The surface that this binder covered ran from the exposed face of a helix, across a lysine on a neighbouring strand, to loops on either side. It belonged to the molybdopterin-guanine dinucleotide biosynthesis protein B (MobB) domain-containing protein from Agarivorans, and the sequence used may be just one domain of that protein.

Target sequence: MDKKWPKTVLGLAGYSGSGKTTLLSALIPLLKQRGLKVSVIKHSHHQLELDKPGKDSHQFVTAGASEVILACPHKRYHFSKQQQHDEIQEQLHWVNWQACDLVLVEGYRHSQIPKIEVHRSALNKPLLSLNDSQIIAIASTDELSSHLPKFDLNDPKAVCDFIVTYTNSEKIVK

Starting design, a 65-residue minibinder: SKPYDADQIARQEAIQAKYDALEEALWDRLDQVDPGSEEGQAIMRQLLRDLLKNFEEIGAIAMEN

Predicted starting complex, target first:
Amino acid sequence: MDKKWPKTVLGLAGYSGSGKTTLLSALIPLLKQRGLKVSVIKHSHHQLELDKPGKDSHQFVTAGASEVILACPHKRYHFSKQQQHDEIQEQLHWVNWQACDLVLVEGYRHSQIPKIEVHRSALNKPLLSLNDSQIIAIASTDELSSHLPKFDLNDPKAVCDFIVTYTNSEKIVK
Amino acid sequence: SKPYDADQIARQEAIQAKYDALEEALWDRLDQVDPGSEEGQAIMRQLLRDLLKNFEEIGAIAMEN
Repeated sequence: MDKKWPKTVLGLAGYSGSGKTTLLSALIPLLKQRGLKVSVIKHSHHQLELDKPGKDSHQFVTAGASEVILACPHKRYHFSKQQQHDEIQEQLHWVNWQACDLVLVEGYRHSQIPKIEVHRSALNKPLLSLNDSQIIAIASTDELSSHLPKFDLNDPKAVCDFIVTYTNSEKIVK
Repeated sequence: SKPYDADQIARQEAIQAKYDALEEALWDRLDQVDPGSEEGQAIMRQLLRDLLKNFEEIGAIAMEN
């Protein structure tokens, strides 16, 4: 799908234990300090068996409502039933694009969005970028050979600088 | 910018290991109950609360520099 979203969408891809959530957690306040409003989509690999009778009977929406919105003075909670396909494009439709400057996505590593690879050589896994042309940079604890921009996972401000530059270049070119 | 020192790295790793373990334990508990039940909903809320605390605690280290 070649759909262009209204704002920057950028993924964090990596094997389990590589430090994706750690990097995401560090980036959120750093990007906010740079004046960017960040929305986050985090994919859970855990699945509830939603199609089995009697086991998935009570998703987060009880009594048959398709959607529930709990509005509080400074918060909104939204619960809805998702269709049988859990694709990043569906989640991106839920983003309030007027209220953010970029979306960071943790997970959906096989999706066709630009991504930063989060890497640790201690996991003994090959670089995802070898087989995924949507990876545009690598953040790692280790030195490694790659043609892509490389960043130290223990220097999240450098990754933040890259993301700010990337986000700004998307505005200018497009 | 300035890379994390050894104390920041150690604290970050300890915090993330804590939240990873909490998350896995909550998913294991959720597998034992009806997700739509009051107990299942409480577990789901705790998963979200722990994620937000995870963001906050790691983010505080990032803001020290």

All structures and binding outcomes here were computed, and none was checked by experiment.

The binder had two helices joined by a short loop. Near its N-terminus, Y4 made a backbone-to-backbone hydrogen bond with target N154 and rested against target N154 and P156. Its first helix passed target T22 and carried W27 to target S44 and H46. Its second helix laid F55, I58, A62 and M63 along the target helix spanning T22 to Q33. In each round, a script made one or more replacements in the current lead, meaning the best design up to that point.

Round 1 made the replacement N54Q in the binder's second helix. Of the two, the starting design and the variant, the better predicted binder was the variant. The asparagine had only grazed target T21 and S25, whereas glutamine, with the same amide on a chain one carbon longer, settled against T21. In the binder's first helix, Q12 gained a hydrogen bond to target N154, and Q16 gained one to the backbone of target G17 while losing its packing against target T22. The extra reach probably helped seat both helices. The N54Q variant became the current lead.

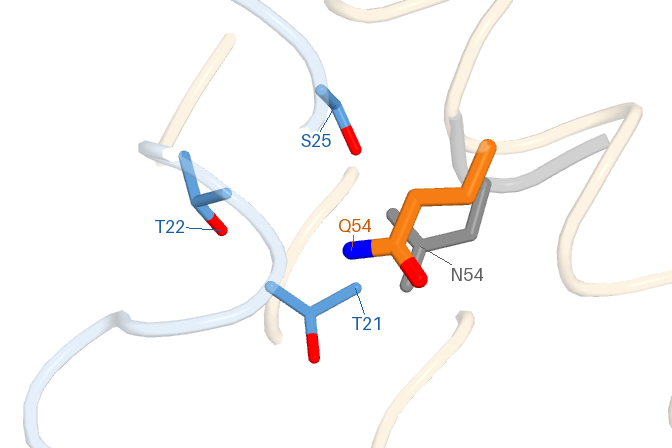
N54Q beside target T21, T22 and S25, with the old side chain in gray, the new one in orange and target residues in blue. Each close-up shows one of several predicted models, with close polar atoms joined by dashes; the description keeps to bonds found in a majority of the models.

Round 2 evaluated Q54L at the same position. This binder was predicted to bind far more weakly than the current lead. Leucine made only glancing contact with target T21 and S25, and the binder shifted. Its Q16 lost the hydrogen bond to target G17, its E23 lost a salt bridge with target K42, and its W27 came away from target S44. A branched hydrocarbon seemed a poor substitute for a long, polar side chain beside two hydroxyl-bearing residues. Q54 stayed.

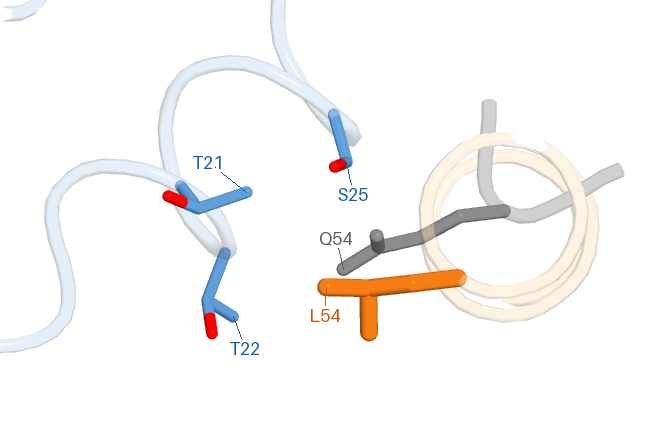
Q54L beside target T21, T22 and S25.

Round 3 combined E13D in the first helix, D34L in the connecting loop and L48F in the second helix. The call was that predicted binding went sharply down. In the current lead, binder E13 formed a salt bridge with target R120, binder D34 brushed target H58, and binder L48 had no consistent partner on the target. The variant could not be placed reliably, so there were no new contacts to examine and no way to divide the blame. All three replacements were dropped.

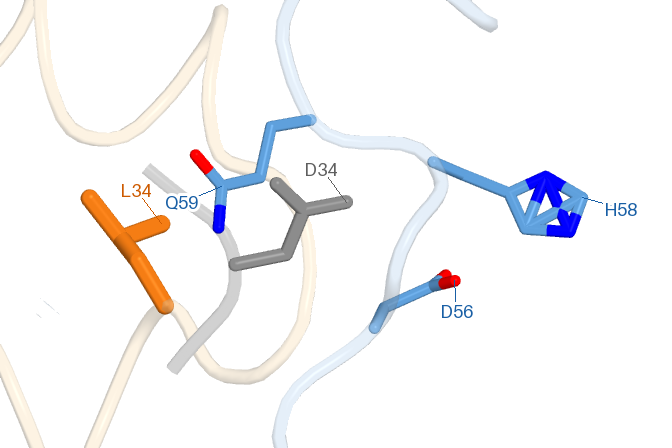
D34L near target D56, H58 and Q59, with the variant laid onto the earlier design's pose.

Round 4 tried Y4W in the binder's N-terminal loop. Between the current lead and this variant, the prediction favored the current lead. Tryptophan kept the backbone hydrogen bond to target N154 and the packing against N154 and P156, and it also reached target A26. The contacts did not explain the decline, although the larger ring may have fitted less comfortably. Touching more of the target was not enough, and Y4 was retained.

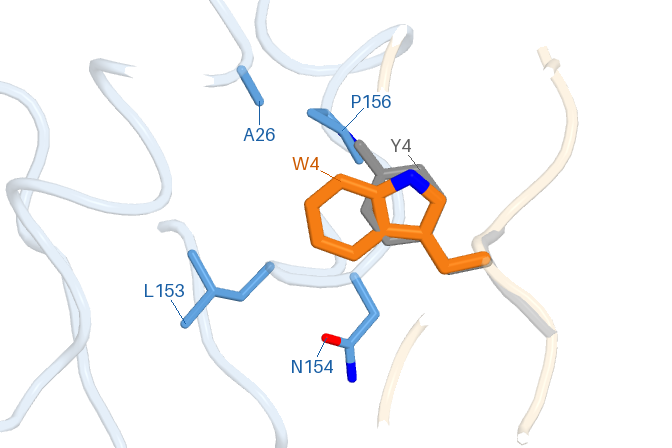
Y4W among target A26, L153, N154 and P156.

Round 5 evaluated Q41E, early in the second helix. This binder was expected to bind more strongly than the current lead. The glutamine had made no lasting contact with the target, and the glutamate only skimmed target H58. The two side chains are nearly the same size, so the new negative charge may have suited a target loop that also carried K55, but such faint contact left the reason uncertain. Q41E was carried forward with N54Q.

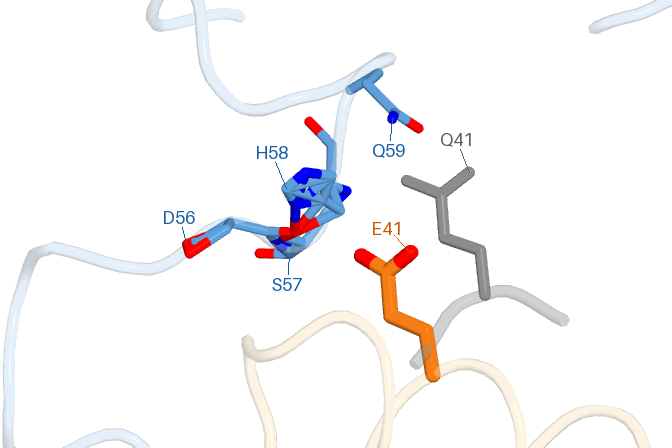
Q41E near target D56, S57, H58 and Q59.

Round 6 brought together S1A at the N-terminus, E13D in the first helix and A62V near the end of the second. Here, modelled binding was down. Alanine at binder position 1 lay against target K157 as serine had, and valine at 62 still met target A26 and L30. Aspartate at 13 kept the negative charge but, being one carbon shorter, lost the salt bridge and hardly reached target R120. That loss was a plausible cause, though the bulkier valine could also have contributed. The current lead was unchanged.

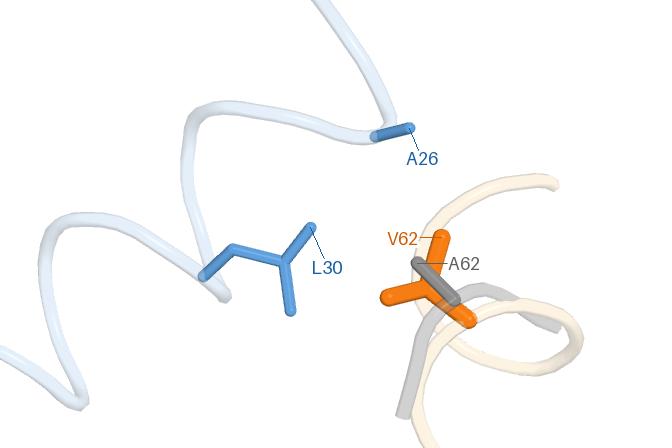
A62V beside target A26 and L30.

Round 7 put three tyrosines into the second helix with E41Y, A62Y and M63Y. Of the two designs, the current lead was by far the better predicted binder. Before the change, binder A62 sat against target A26 and L30, binder M63 lay on target P29, and binder E41 was just within reach of target H58. Afterwards, no trustworthy bound arrangement emerged. Large rings may have crowded the target helix, but their effect could not be separated from the loss of charge at 41. None was kept.

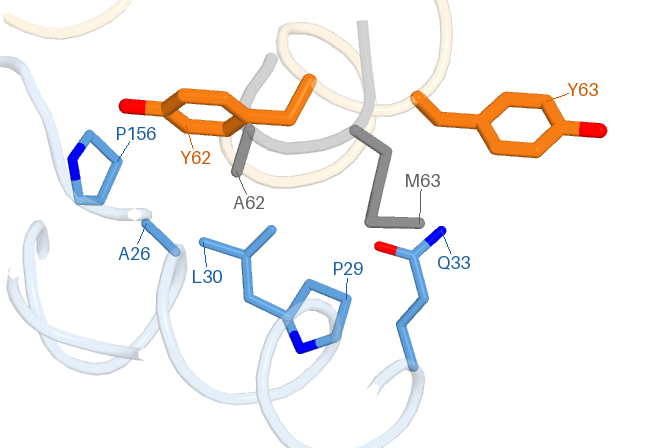
A62Y and M63Y near target A26, P29, L30 and Q33, with the variant superimposed on the earlier design's pose.

Round 8 evaluated D5T in the N-terminal loop. The variant was computed to bind more weakly than the current lead. Neither residue made regular contact with the target, so the interface offered no explanation. Aspartate often stabilizes the start of a helix, and an effect on the binder's own shape next to Y4 was one possibility. D5 remained.

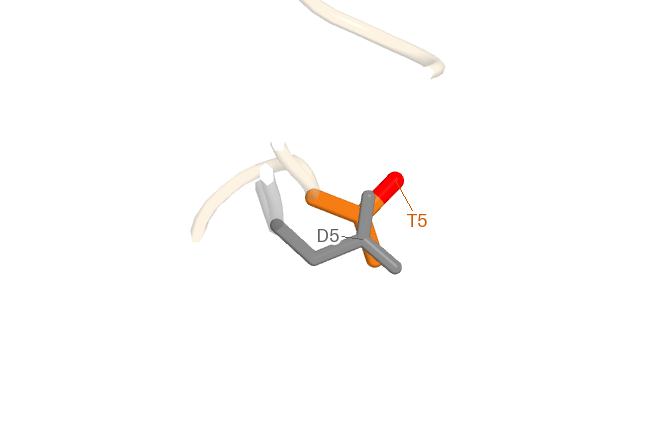
D5T on the binder, with no target residue close enough to be drawn.

Round 9 made the single replacement A62L in the second helix. The call was a large fall in predicted binding. Leucine met target A26 and L30 just as alanine had, but the binder moved. Its M63 left target P29, its Q12 stopped packing against target T22, and its S1 left target K157. The patch was nonpolar, so the likely trouble was size: a methyl group let the helices lie close, while leucine pushed them out of position. This reading also fitted the earlier combinations containing valine and tyrosine. Alanine was kept.

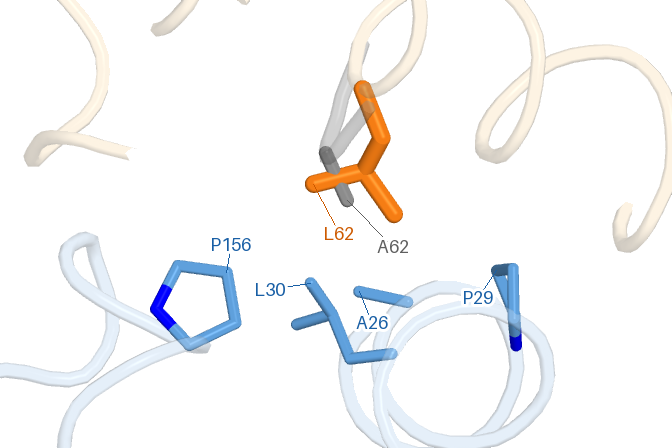
A62L among target A26, P29, L30 and P156.

Round 10 joined P3A and Y4L in the N-terminal loop with D31E in the first helix. Set against this variant, the current lead was predicted to be much the better binder. Binder A3 still rested on target D155, and binder E31 grazed target Q47 where aspartate had grazed both H46 and Q47. Leucine at 4 kept the backbone hydrogen bond and the contact with target P156, but no longer packed against target N154. The binder shifted, bringing its M63 onto target L30 while losing the contact from S1 to target K157 and the hydrogen bonds from Q12 and Q16 to target N154 and G17. The missing ring was a suspect, although this round could not isolate it. The variant was set aside.

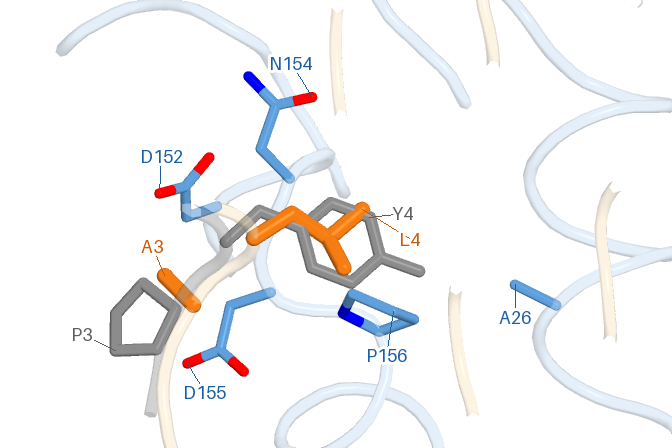
Y4L and P3A near target A26, N154, D155 and P156.

Round 11 evaluated P3A again, now with D34H and G36D in the loop between the helices. This binder was predicted to bind more strongly than the current lead. Alanine preserved proline's contact with target D155. Binder positions 34 and 36 had lacked stable contacts, but now H34 hydrogen-bonded to the backbone of target L50 and lay against target K55, while D36 met target F60. Binder P35 also gained contact with target L48, and binder E41 with target V61. Histidine offers both a hydrogen-bonding group and a flat packing face, and aspartate supplies a side chain where glycine has none. The gain probably came from this loop, though no single replacement could be credited. All three entered the current lead.

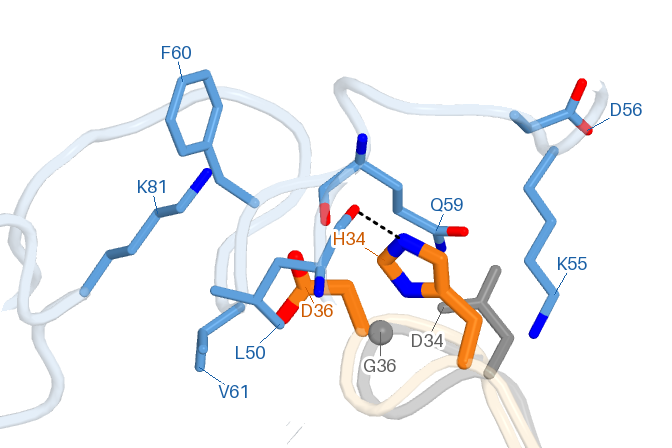
G36D and D34H near target L50, K55, F60 and V61.

Round 12 tested L30F in the binder's first helix. Predicted binding was essentially flat. Leucine had rested against target L48, and phenylalanine found no steady partner, while binder D31 gained packing against target H46. The loss and the gain may have offset each other. With no clear advantage to the ring, the current lead kept its leucine.

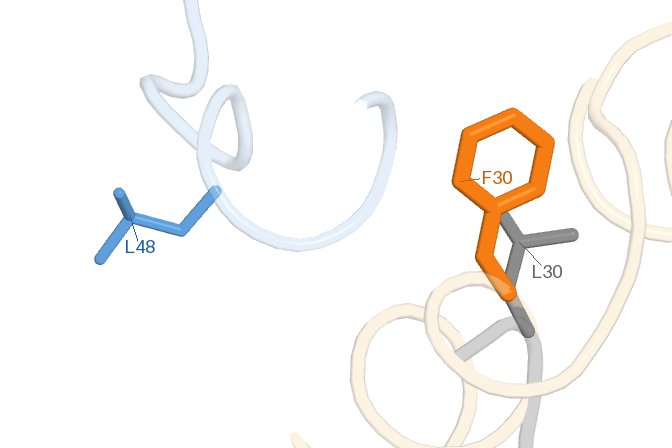
The binder's L30F replacement beside target L48.

Round 13 combined K2N near the N-terminus, D31E in the first helix and Q54L in the second. Of the two, the better modelled binder was the current lead, by a wide margin. Binder position 2 traded a faint touch on target D155 for packing against K157, and position 31 traded light contacts with target H46, Q47 and L48 for a backbone hydrogen bond to K52. Leucine at 54 again lost the packing against target T21. Binder Q16 gained a hydrogen bond to the backbone of target T22 but lost the one to G17, and the links from binder Q12 to target N154 and binder E13 to target R120 disappeared. Since Q54L alone had been very costly, it was the likeliest cause. Nothing was carried forward.

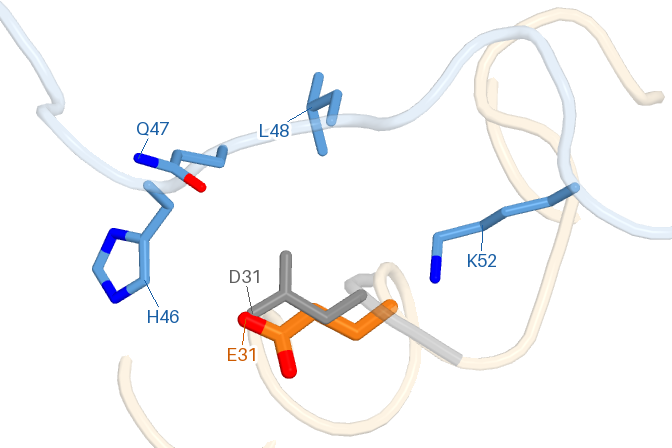
D31E near target H46, Q47, L48 and K52.

Round 14 evaluated W27T and D31Q in the first helix with D36Y in the connecting loop. This design was expected to bind far more weakly than the current lead. Binder W27 had covered target S44 and H46, D31 had lain at the fringe of the same target loop, and D36 had met target F60. The variant had no dependable position on the target. Threonine cannot supply tryptophan's broad surface, which made W27T a reasonable but unproven explanation. The current lead stood.

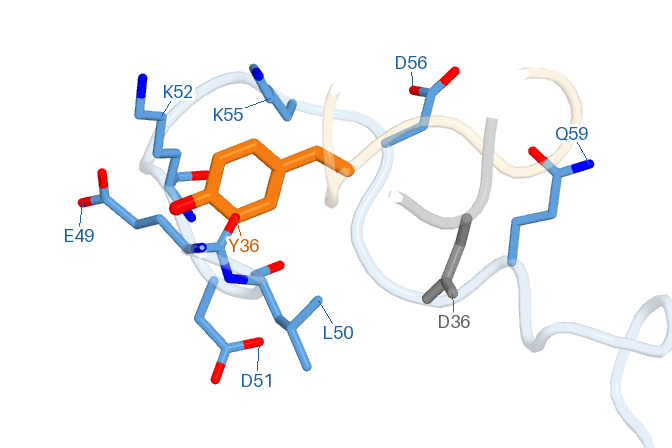
D36Y near target L50, K52, K55 and Q59, with the variant laid onto the earlier design's pose.

Round 15 applied H34D, D36G and E41Q, restoring the starting residues in and just after the connecting loop. The call for this set was that computed binding dropped steeply. Binder positions 34 and 36 let go of target L50, K55 and F60, and Q41 only brushed target E49 and H58 where glutamate had rested on V61. The binder moved, separating its P35 from target L50 and its E23 from target K42. Because P3A was still present, the result supported the view that these three positions mattered as a group. H34, D36 and E41 stayed.

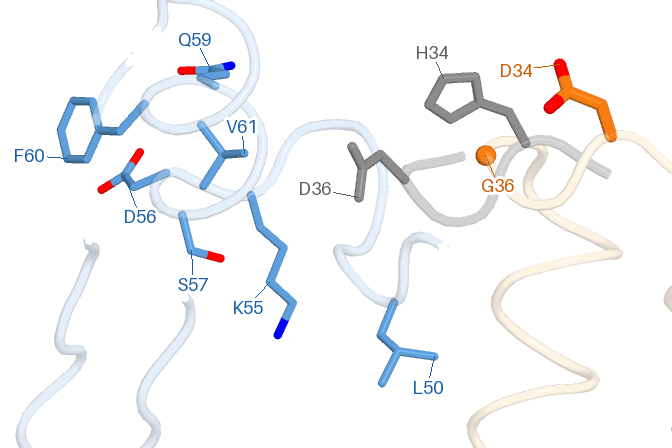
H34D and D36G near target L50, K55, F60 and V61.

Round 16 tried Y4L by itself. Between the two designs, the prediction strongly favored the current lead. As before, leucine kept the backbone hydrogen bond and the contact with target P156 but lost the packing against target N154. Binder F55 gained contact with target V40, and binder M63 with target L30 and Q33. However, binder Q12 and Q16 lost their hydrogen bonds to target N154 and G17, and binder I58 left target A26. Tyrosine's flat ring apparently helped position the nearby polar contacts, and its removal could have accounted for round 10. Y4 was kept.

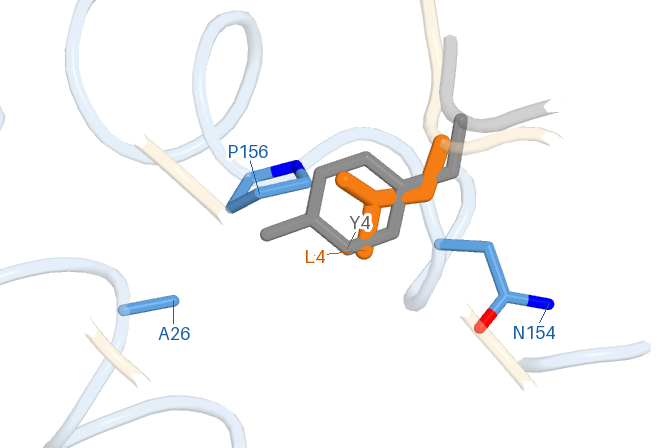
Y4L beside target A26, N154 and P156.

Round 17 evaluated K2L near the N-terminus, D31I in the first helix and L51F in the second. This binder was predicted to bind much more weakly than the current lead. Binder K2 and D31 had made only marginal contacts, with target D155 and the target loop from H46 to L48 respectively, while binder L51 had leaned on target K42. No reliable complex was obtained for the variant. Crowding at that lysine or the loss of two surface charges could have been responsible, and all three replacements were discarded.

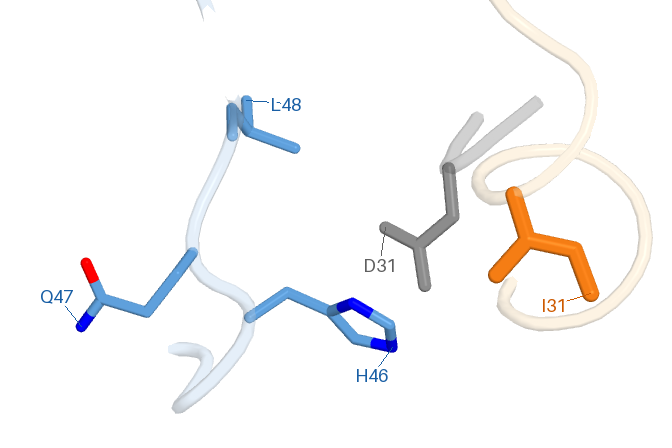
D31I near target H46, Q47 and L48, with the variant superimposed on the earlier design's pose.

Round 18 made the replacement E23D in the middle of the first helix. Predicted binding was down by a large amount. Glutamate had formed a salt bridge with target K42, and with aspartate the binder could no longer be placed with confidence. The charge was unchanged, so the shorter reach was the likely problem, perhaps compounded by aspartate's lower tendency to form a helix. E23 remained.

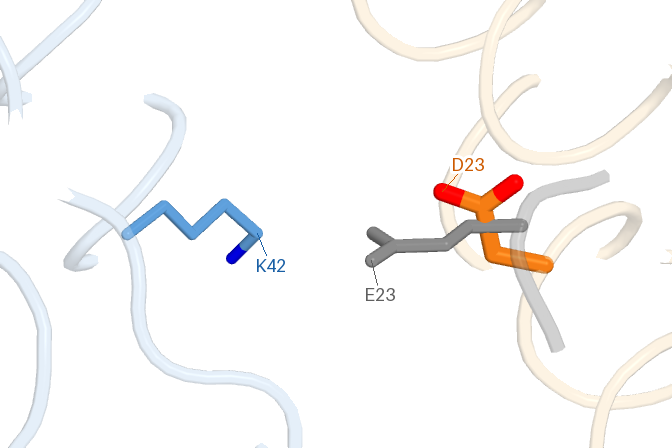
E23D beside target K42.

The best design overall was the one from round 11, which carried P3A, D34H, G36D, Q41E and N54Q. It was predicted to bind far better than the starting design, and its interface was modelled with confidence.

Final sequence: SKAYDADQIARQEAIQAKYDALEEALWDRLDQVHPDSEEGEAIMRQLLRDLLKQFEEIGAIAMEN

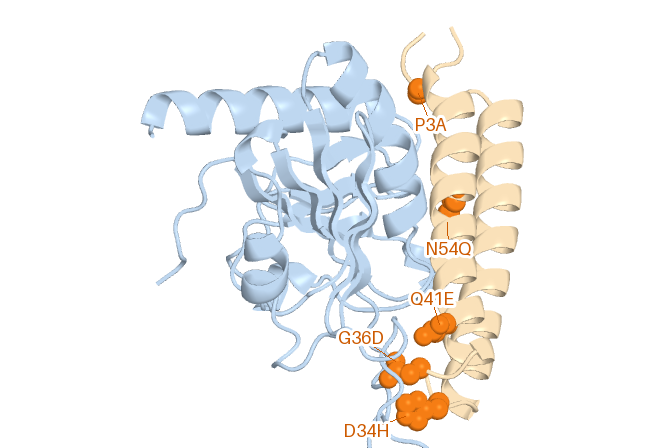
The whole final complex, with the target in pale blue, the binder in pale orange and the side chains that differ from the start as orange spheres.

Taken together, the predictions favored a binder held at both ends of the site, with long polar side chains between them. At one end they preferred tyrosine at binder position 4, against target N154 and P156, over either tryptophan or leucine. At the other they favored binder H34, D36 and E41 as a group against the target loop from L50 to V61. In the middle they favored glutamine at 54 on target T21 and glutamate at 23 for target K42, with less direct support for glutamate at 13 opposite target R120 and for the hydrogen bonds from binder Q12 and Q16. Binder W27, L51, F55, I58 and M63 supplied packing, though none was varied alone, and position 62 did best as a small alanine against target A26 and L30. The changes to avoid, by these predictions, were shortening the salt-bridging glutamates, adding bulk at 62, putting leucine at 4 or 54, and stripping the connecting loop of its contacts.